User: The target is a bacterial 3-hydroxyacyl-[acyl-carrier-protein] dehydratase: MEAILPHRDPFVLIDEVLELEPGRHVLARKTVRQDEWYLAGHFPGRPVMPGVLIVEAMAQTGAIAVLAEEENRGRLAFFAGIDDCRFKRVVEPGDELELACSLERVRGPIGRGRATAKVRGSLVARGLLTFAVER

The starting antibody Fv, with heavy (HC) and light (LC) chains each numbered sequentially, is: VH: EVQLVQSGAEVKKPGESLKISCKGSGYTFTDGYIGWVRQMPGKGLEWMGMINPFSSEAYYSEKFKVQVTISADKSISTAYLQWSSLKASDTAMYYCARSDYFDPGYYSYWGQGTLVTVSS VL: DIVMTQTPLSLSVTPGQPASISCRSSQSGGPYYLETDAHWYLQKPGQSPQLLIYENSNRASGVPDRFSGSGSGTDFTLKISRVEAEDVGVYYCMQDFLGSLTFGQGTKVEIK

Co-folded model of the target and the binder:
Amino acid sequence: MEAILPHRDPFVLIDEVLELEPGRHVLARKTVRQDEWYLAGHFPGRPVMPGVLIVEAMAQTGAIAVLAEEENRGRLAFFAGIDDCRFKRVVEPGDELELACSLERVRGPIGRGRATAKVRGSLVARGLLTFAVER
Amino acid sequence: EVQLVQSGAEVKKPGESLKISCKGSGYTFTDGYIGWVRQMPGKGLEWMGMINPFSSEAYYSEKFKVQVTISADKSISTAYLQWSSLKASDTAMYYCARSDYFDPGYYSYWGQGTLVTVSS
Amino acid sequence: DIVMTQTPLSLSVTPGQPASISCRSSQSGGPYYLETDAHWYLQKPGQSPQLLIYENSNRASGVPDRFSGSGSGTDFTLKISRVEAEDVGVYYCMQDFLGSLTFGQGTKVEIK
């Protein structure tokens, strides 16, 4: 994972890659721990994972598939867009996120993929993510 | 095209074991969950459980979690529903169905069904 | 225990007339769900179930536009604007609730 994904502690939001087909799709996993840094303030007495960080976890997952391609190895991927994003369910401490991204092949430095986050097979979030790979 | 092909009808006696199969084709087998649905004669649909074929993790309805075992063999793109000891009340039609891992959690493709008859 | 209750359990419809099927969940999503979804299936006589509507209102591929869905919270509705002979069968709503999927008891639709 670290050989491909440039993110490091404290901003790594995925625990392991379960399946990877470079440039095509990826499946990853994240357990939301009780001691995650963002839970103390979101919200006191009602800890839930912020929706934007669920999207970030989906994006880090998708970035692995983009950056795993030989031509993109060692580069950075930036968010270029988030479309059709919906949040179905709150994510709480103890939840295990199943993160998936299916990429469309795009020409040049732009990647686009359908991303989902699920808990025990139930959809918690989805979106269409656009990545820009730094030259 | 996505297809789910189930094993043939079974006639069994109470107490016998049984393992029925659901073979997927036309897609990457590990890109979707396989669910099992029971339909007793003249009755509605009942969700039994599902499996993630990549991880082999199975999730069960509370009603069925001690009655059946759900498994998969990804090397041959096949999911299984298994009983260790059949009862007459297990007489039913059993469907497998597929939910795309990258889409919302609903079943878009269904097998043809396997009729299981358990009688003495 | 989550129960999906369909109303009516049986419909007898003159061809060309509208039909409406209601589905009610015994539980709201409570504090856990931000959106609630129901999916609808048709099982024609002697066939496997087929997906009609997903996420309340989206038609599955190949489903005619005379089928429409709506709803939120605990109440969901499937409508057929003009029932045709090929629409006969049993209609099921389904909801995923915390990883457990539950079907309604079914609504049988017949032609008069």
């Amino acid at each position: 994972m670290e050989a491909i994904l440039p993110h490091r502690d404290p901003f790594v939001l995925i625990d392991e890659v379960l399946e990877l087909e470079p440039g095509r799709h990826v499946l990853a996993r994240k357990t939301v721990r009780q001691d995650e840094w963002y839970l103390a303030g979101h919200f006191p007495g009602r800890p839930v994972m912020p929706g934007v960080l669920i999207v970030e976890a989906m994006a880090q997952t998708g970035a692995i598939a983009v950056l795993a391609e030989e031509e993109n190895r060692g580069r950075l991927a930036f968010f270029a867009g988030i479309d059709d994003c919906r949040f179905k369910r709150v994510v709480e401490p103890g939840d295990e996120l199943e993160l998936a991204c299916s990429l469309e092949r795009v020409r040049g430095p732009i990647g686009r993929g359908r991303a989902t986050a699920k808990v025990r097979g139930s959809l918690v979030a989805r979106g269409l993510l656009t990545f820009a790979v730094e030259r | 095209e996505v297809q789910l092909v189930q094993s043939g009808a079974e006639v069994k006696k109470p107490g016998e074991s049984l393992k029925i199969s659901c073979k997927g084709s036309g897609y990457t087998f590990t890109d979707g969950y396989i669910g099992w649905v029971r339909q007793m004669p003249g009755k509605g649909l009942e969700w039994m459980g599902m499996i993630n074929p990549f991880s082999s993790e199975a999730y069960y309805s509370e009603k069925f979690k001690v009655q059946v075992t759900i498994s998969a063999d990804k090397s041959i793109s096949t999911a299984y529903l298994q009983w260790s000891s059949l009862k007459a009340s297990d007489t039913a039609m059993y469907y497998c169905a597929r939910s795309d891992y990258f889409d919302p959690g609903y079943y878009s493709y269904w097998g043809q069904g396997t009729l299981v008859t358990v009688s003495s | 225990d989550i129960v999906m209750t369909q109303t009516p359990l049986s419909l007898s419809v003159t061809p060309g007339q509208p039909a409406s099927i209601s589905c009610r969940s015994s539980q709201s999503g409570g504090p856990y769900y931000l959106e609630t979804d129901a999916h609808w299936y048709l099982q024609k006589p002697g066939q496997s179930p087929q997906l009609l509507i997903y996420e309340n209102s989206n038609r599955a591929s190949g489903v005619p536009d005379r089928f429409s869905g709506s709803g939120s919270g605990t109440d969901f509705t499937l409508k057929i604007s003009r029932v045709e002979a090929e629409d006969v069968g049993v209609y099921y709503c389904m909801q995923d609730f915390l990883g457990s999927l539950t079907f309604g008891q079914g609504t049988k639709v017949e032609i008069k």

All structures and binding outcomes here are computed predictions, not measurements.

The first variant makes HC Asp31→Glu and LC Asp96→Gly. HC Asp31 grazes target His25, and LC Asp96 hydrogen-bonds to target Ser122. Predict the consequence for engagement.

Advisor: Probably weaker engagement, so the starting design stays. Neither new residue can be placed reliably, so contacts cannot explain the result, though glycine has no side chain to offer target Ser122.

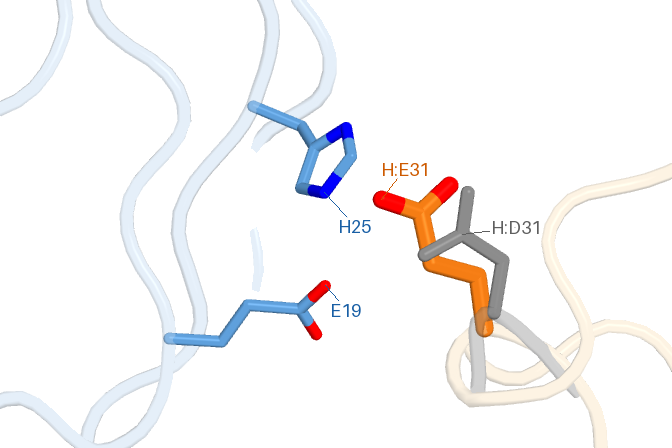
HC Asp31→Glu, overlaid on the earlier pose near target Glu19 and His25, with the old side chain gray, the new orange and target residues blue. The close-ups each come from a single predicted structure, whose polar contacts are dashed; the description keeps to bonds found in a majority of the models.

User: LC Leu34 rests against target Phe87 through Val90, bonding to the Lys88 backbone, and LC Asp37 salt-bridges that lysine. Does LC Leu34→Phe with LC Asp37→Pro raise, lower or preserve binding?

Advisor: It lowers predicted binding. Phenylalanine keeps leucine's contacts, but proline loses the salt bridge, and LC Pro31 loses its backbone bond to target Arg46. Proline seems the likelier culprit.

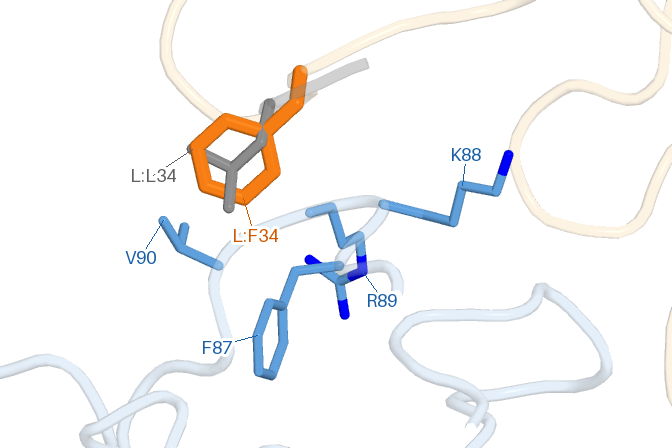
LC Leu34→Phe beside target Phe87 through Val90.

User: HC Tyr101 touches target Ala100 and makes a backbone hydrogen bond to Lys118, while LC Leu98 brushes target Arg89, Arg120 and Ser122. How would HC Tyr101→Asp with LC Leu98→Asp change engagement?

Advisor: It greatly strengthens predicted engagement, making this the best design so far. HC Asp101 keeps the backbone bond and salt-bridges target Lys118, while LC Asp98 bridges target Arg89 and Arg120. HC Asp31 also gains a bridge to target Arg24, and HC Phe54 reaches target Glu21. Matching acids to basic residues probably helps, though neither change is isolated.

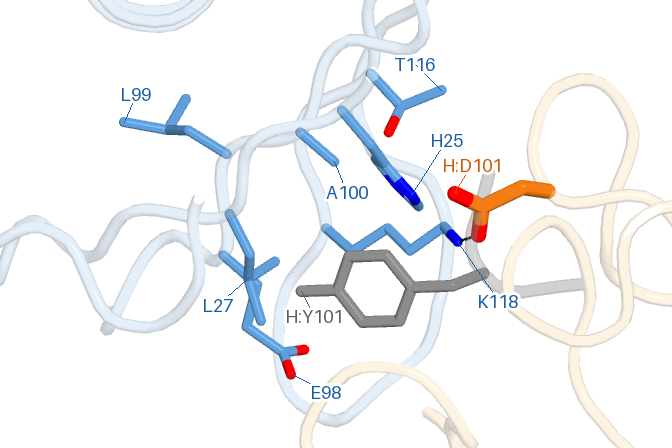
HC Tyr101→Asp near target Ala100 and Lys118.

User: With those aspartates carried forward, predict the consequence of LC Leu34→Glu and LC Glu55→Gln. The leucine still lines target Phe87 through Val90, and LC Glu55 pairs with target Arg86.

Advisor: Probably much weaker engagement. LC Glu34 touches only target Lys88, without the backbone bond, and LC Gln55 makes no lasting contact. Salt bridges from LC Glu35 to target Arg86 and HC Asp103 to target Arg126 also disappear. The loop may need a hydrophobic anchor to position nearby acids.

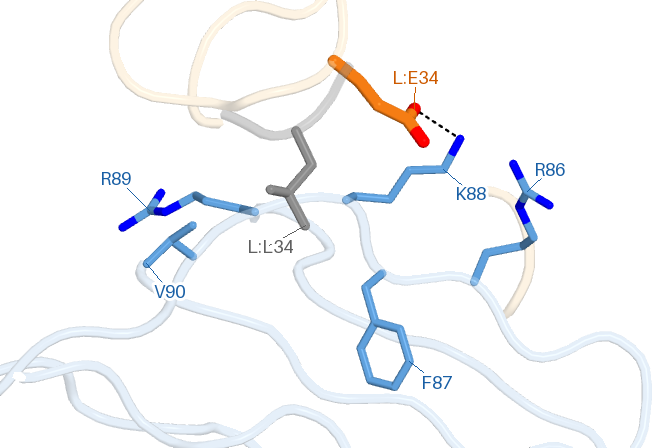
LC Leu34→Glu beside target Arg86 through Val90.

User: HC Asp31 bridges target Arg24 and hydrogen-bonds to His25, while LC Glu35 bridges target Arg86 and Lys88. Indicate whether HC Asp31→Gly with LC Glu35→Asp raises, lowers or preserves binding.

Advisor: It sharply lowers predicted binding. Neither replacement holds a contact, and HC Lys74 loses its bridge to target Glu19. Aspartate retains glutamate's charge but is one carbon shorter, so reach probably matters at LC position 35.

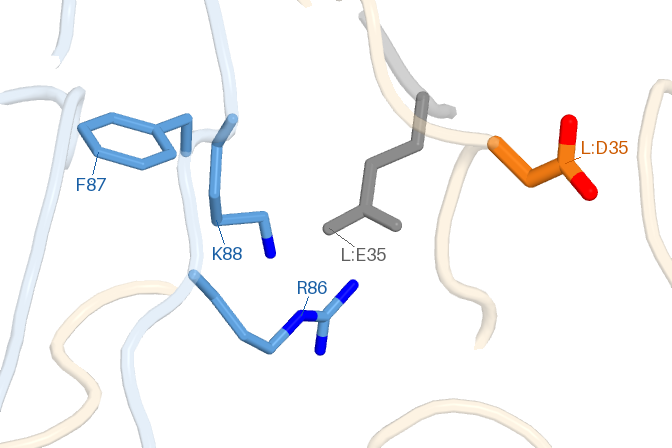
LC Glu35→Asp near target Arg86, Phe87 and Lys88.

User: HC Tyr33 lightly touches target Glu98, Lys118 and Gly121, and HC Asn52 grazes target Leu27. How would HC Tyr33→Asp with HC Asn52→His change engagement?

Advisor: It greatly weakens modelled engagement. The aspartate salt-bridges target Lys118 and the histidine leans against it, but HC Asp101 loses its backbone bond there. Contacts from HC Asp31 to target Arg24 and HC Phe54 to target Glu21 also go. The new pairings may pull the heavy chain out of position.

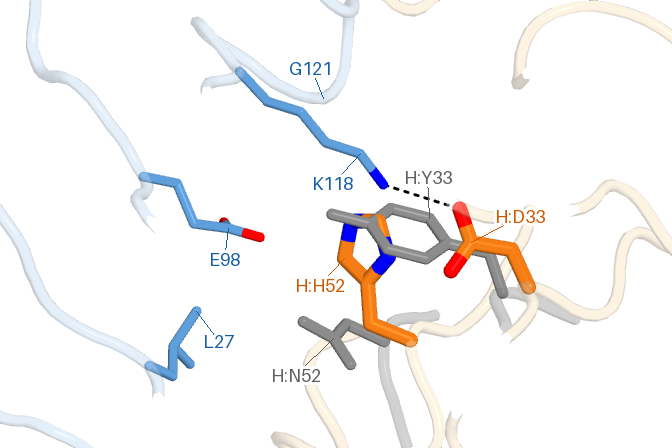
HC Tyr33→Asp and Asn52→His near target Leu27, Glu98, Lys118 and Gly121.

User: Predict the consequence of HC Asn52→Tyr with LC Phe97→Asp. The asparagine just reaches target Leu27, and the phenylalanine has no consistent target partner.

Advisor: Probably stronger engagement, and this becomes the best design so far. HC Tyr52 hydrogen-bonds to target His25 and lies against Leu27, while HC Phe102 gains contact with target Thr116. Tyrosine plausibly fills a gap with its ring and hydroxyl. LC Asp97 has no stable contact, but could help indirectly.

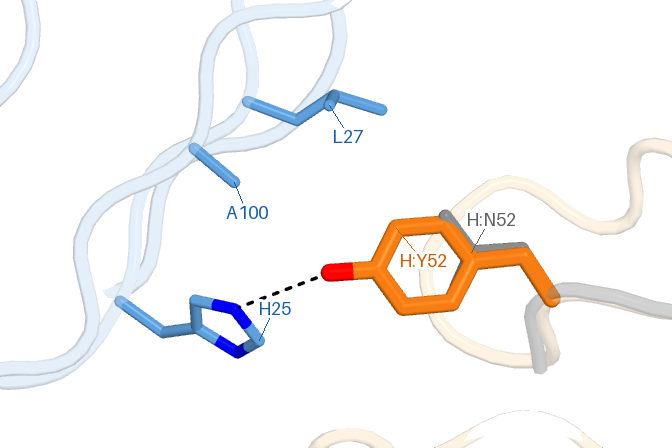
HC Asn52→Tyr near target His25, Leu27 and Ala100.

User: In that design, HC Tyr52 meets target His25 and Leu27, and LC Pro31 rests on target Arg89. Does HC Tyr52→Asn with LC Pro31→Gly raise, lower or preserve binding?

Advisor: It lowers predicted binding. Asparagine only skims target Leu27, glycine loses target Arg89, and HC Phe102 leaves target Thr116. This supports a role for the tyrosine, although glycine may also loosen its own loop.

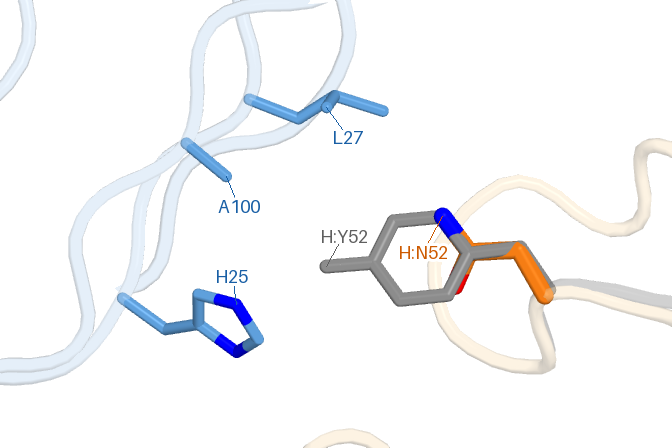
HC Tyr52→Asn near target His25, Leu27 and Ala100.

User: HC Phe54 covers target Glu19, Glu21 and His25 through Leu27, while HC Pro104 sits against target Lys118 and Leu123. How would HC Phe54→Leu with HC Pro104→Gln change engagement?

Advisor: It weakens computed engagement. Leucine misses target Glu21 and Val26, and glutamine only brushes target Lys88 and Leu123. HC Thr30 and Asp31 also release target Arg24. The broad aromatic ring and rigid proline probably fit these surfaces better.

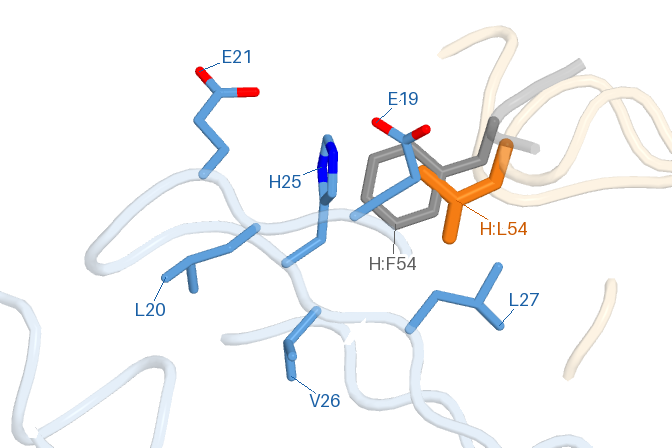
HC Phe54→Leu near target Glu19, Glu21, His25 and Leu27.

User: HC Asp101 now holds target Lys118 only by a backbone bond, and LC Asp98 bridges target Arg89 and Arg120. Predict the consequence of HC Asp101→Phe with LC Asp98→Leu.

Advisor: Probably much weaker engagement. Phenylalanine keeps the bond and adds packing against target Ala100, Ser102, Arg114 and Thr116. Leucine touches target Arg89 but cannot form salt bridges, and HC Asp31 switches from target Arg24 to Arg114. Extra packing apparently cannot replace the charge pairing.

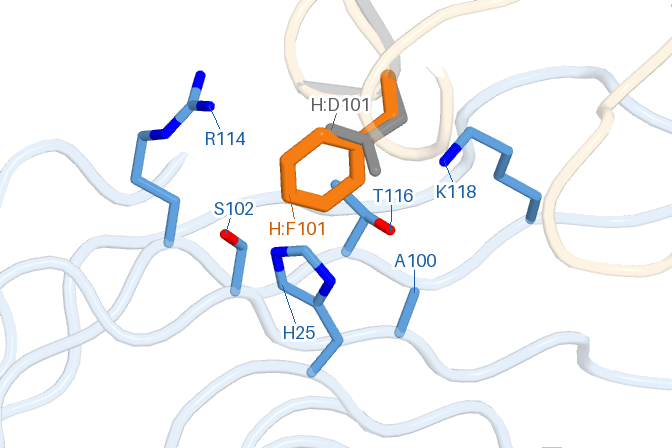
HC Asp101→Phe near target Ala100, Ser102, Arg114 and Thr116.

User: HC Asp31 bonds to target Arg24 and His25, and HC Tyr33 lies against target Lys118. Indicate whether HC Asp31→Leu with HC Tyr33→Arg raises, lowers or preserves binding.

Advisor: It lowers expected binding substantially. Leucine touches target His25 but loses Arg24. Arginine bridges target Glu98 and bonds to the Gly121 backbone, yet sits close to positively charged Lys118. That repulsion and the lost bridge may outweigh the gains.

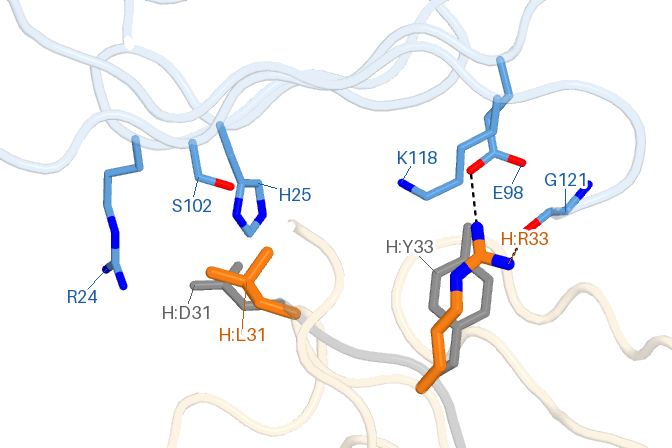
HC Asp31→Leu and Tyr33→Arg near target Arg24, His25, Glu98 and Lys118.

User: LC Tyr33 rests on target Arg89, and LC Asp98 pairs with target Arg89 and Arg120. How would LC Tyr33→Phe with LC Asp98→Leu change engagement?

Advisor: It weakens predicted engagement. Phenylalanine keeps tyrosine's contact, while leucine trades the salt bridges for packing against target Arg89, Val119 and Arg120 and a backbone bond to Ser122. LC Asp97 picks up a bridge to target Arg89, but this apparently does not make up for losing LC Asp98.

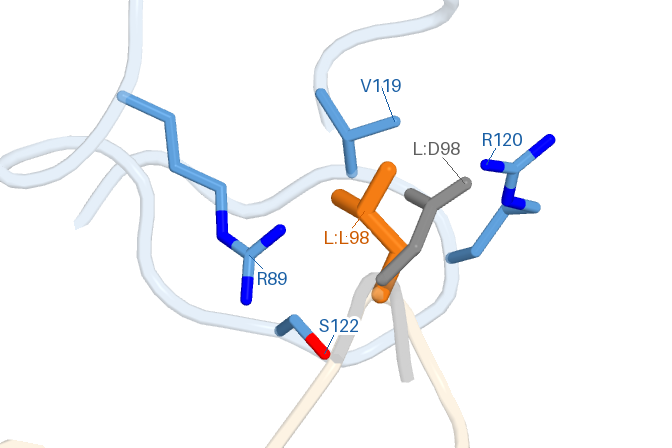
LC Asp98→Leu near target Arg89, Val119, Arg120 and Ser122.

User: Predict the consequence of HC Asp101→Ala with LC Tyr32→Arg. The aspartate has its backbone bond to target Lys118, and the tyrosine holds target Val90 through packing and a backbone bond.

Advisor: Probably weaker engagement. Those contacts survive, and arginine bridges target Glu92 and Asp95, but it also approaches target Arg89 and Arg120. HC Tyr52 loses target His25 and Leu27. Making the binder more positive against this basic surface may be the cost.

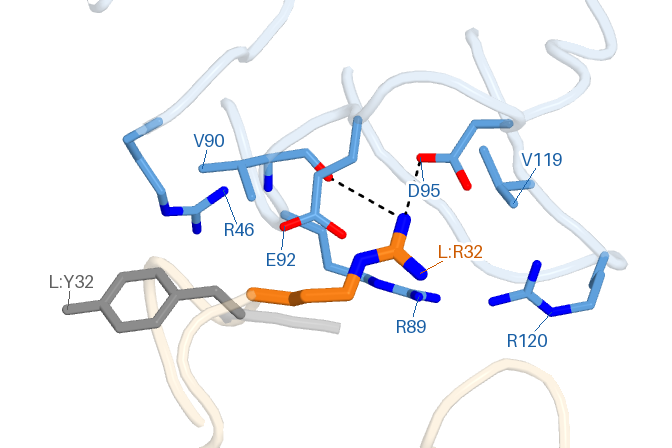
LC Tyr32→Arg near target Arg89, Glu92, Asp95 and Arg120.

User: HC Asp101 has the same backbone bond, and LC Gly99 skims target Arg120 and Ser122. Does HC Asp101→Thr with LC Gly99→Ala raise, lower or preserve binding?

Advisor: It greatly lowers predicted binding. Threonine keeps the bond, while alanine touches target Gly121 and adds backbone bonds to Arg120 and Ser122. However, HC Thr30 and Asp31 lose target Arg24, and HC Met50 loses target Gly121. Local contacts do not explain the drop; lost charge or a shifted heavy chain might.

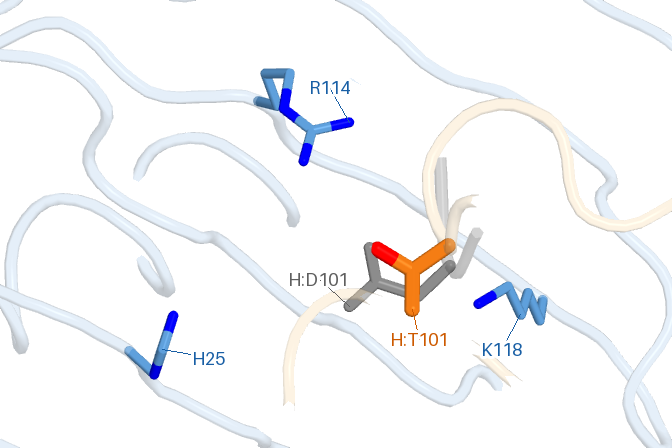
HC Asp101→Thr near target His25, Arg114 and Lys118.

User: Which design is best overall, and what does this target want?

Advisor: The best carries HC Asn52→Tyr, HC Tyr101→Asp, LC Phe97→Asp and LC Leu98→Asp. It is predicted to bind far better than the start, with a confidently modelled interface: VH: EVQLVQSGAEVKKPGESLKISCKGSGYTFTDGYIGWVRQMPGKGLEWMGMIYPFSSEAYYSEKFKVQVTISADKSISTAYLQWSSLKASDTAMYYCARSDDFDPGYYSYWGQGTLVTVSS VL: DIVMTQTPLSLSVTPGQPASISCRSSQSGGPYYLETDAHWYLQKPGQSPQLLIYENSNRASGVPDRFSGSGSGTDFTLKISRVEAEDVGVYYCMQDDDGSLTFGQGTKVEIK

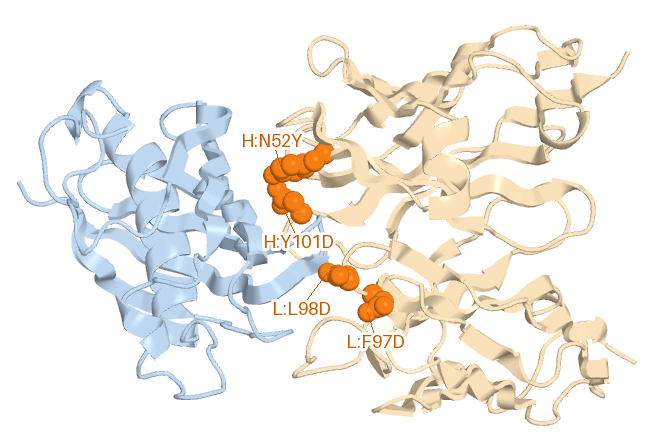
The final complex, with the target pale blue, the binder pale orange and changed side chains as orange spheres.

Because changes come in pairs, preferences at single positions are inferences. The predictions favor acids facing the target's basic residues: HC Asp31 at Arg24, HC Asp100 at Arg114, HC Asp101 near Lys118, HC Asp103 at Arg126, LC Glu35 at Arg86 and Lys88, LC Asp37 at Lys88, and LC Asp98 at Arg89 and Arg120.

They also favor aromatic HC Tyr52 and Phe54 over target His25 and Leu27, compact HC Pro104 against target Leu123, and hydrophobic LC Leu34 where its loop pairs with the backbone of target Lys88 and Val90.

They disfavor shortening LC Glu35, charging LC position 34, placing arginine beside the target's positive residues, and trading salt bridges for hydrophobic bulk. Even a new salt bridge, as from HC Asp33, can accompany weaker predicted binding when established contacts are lost.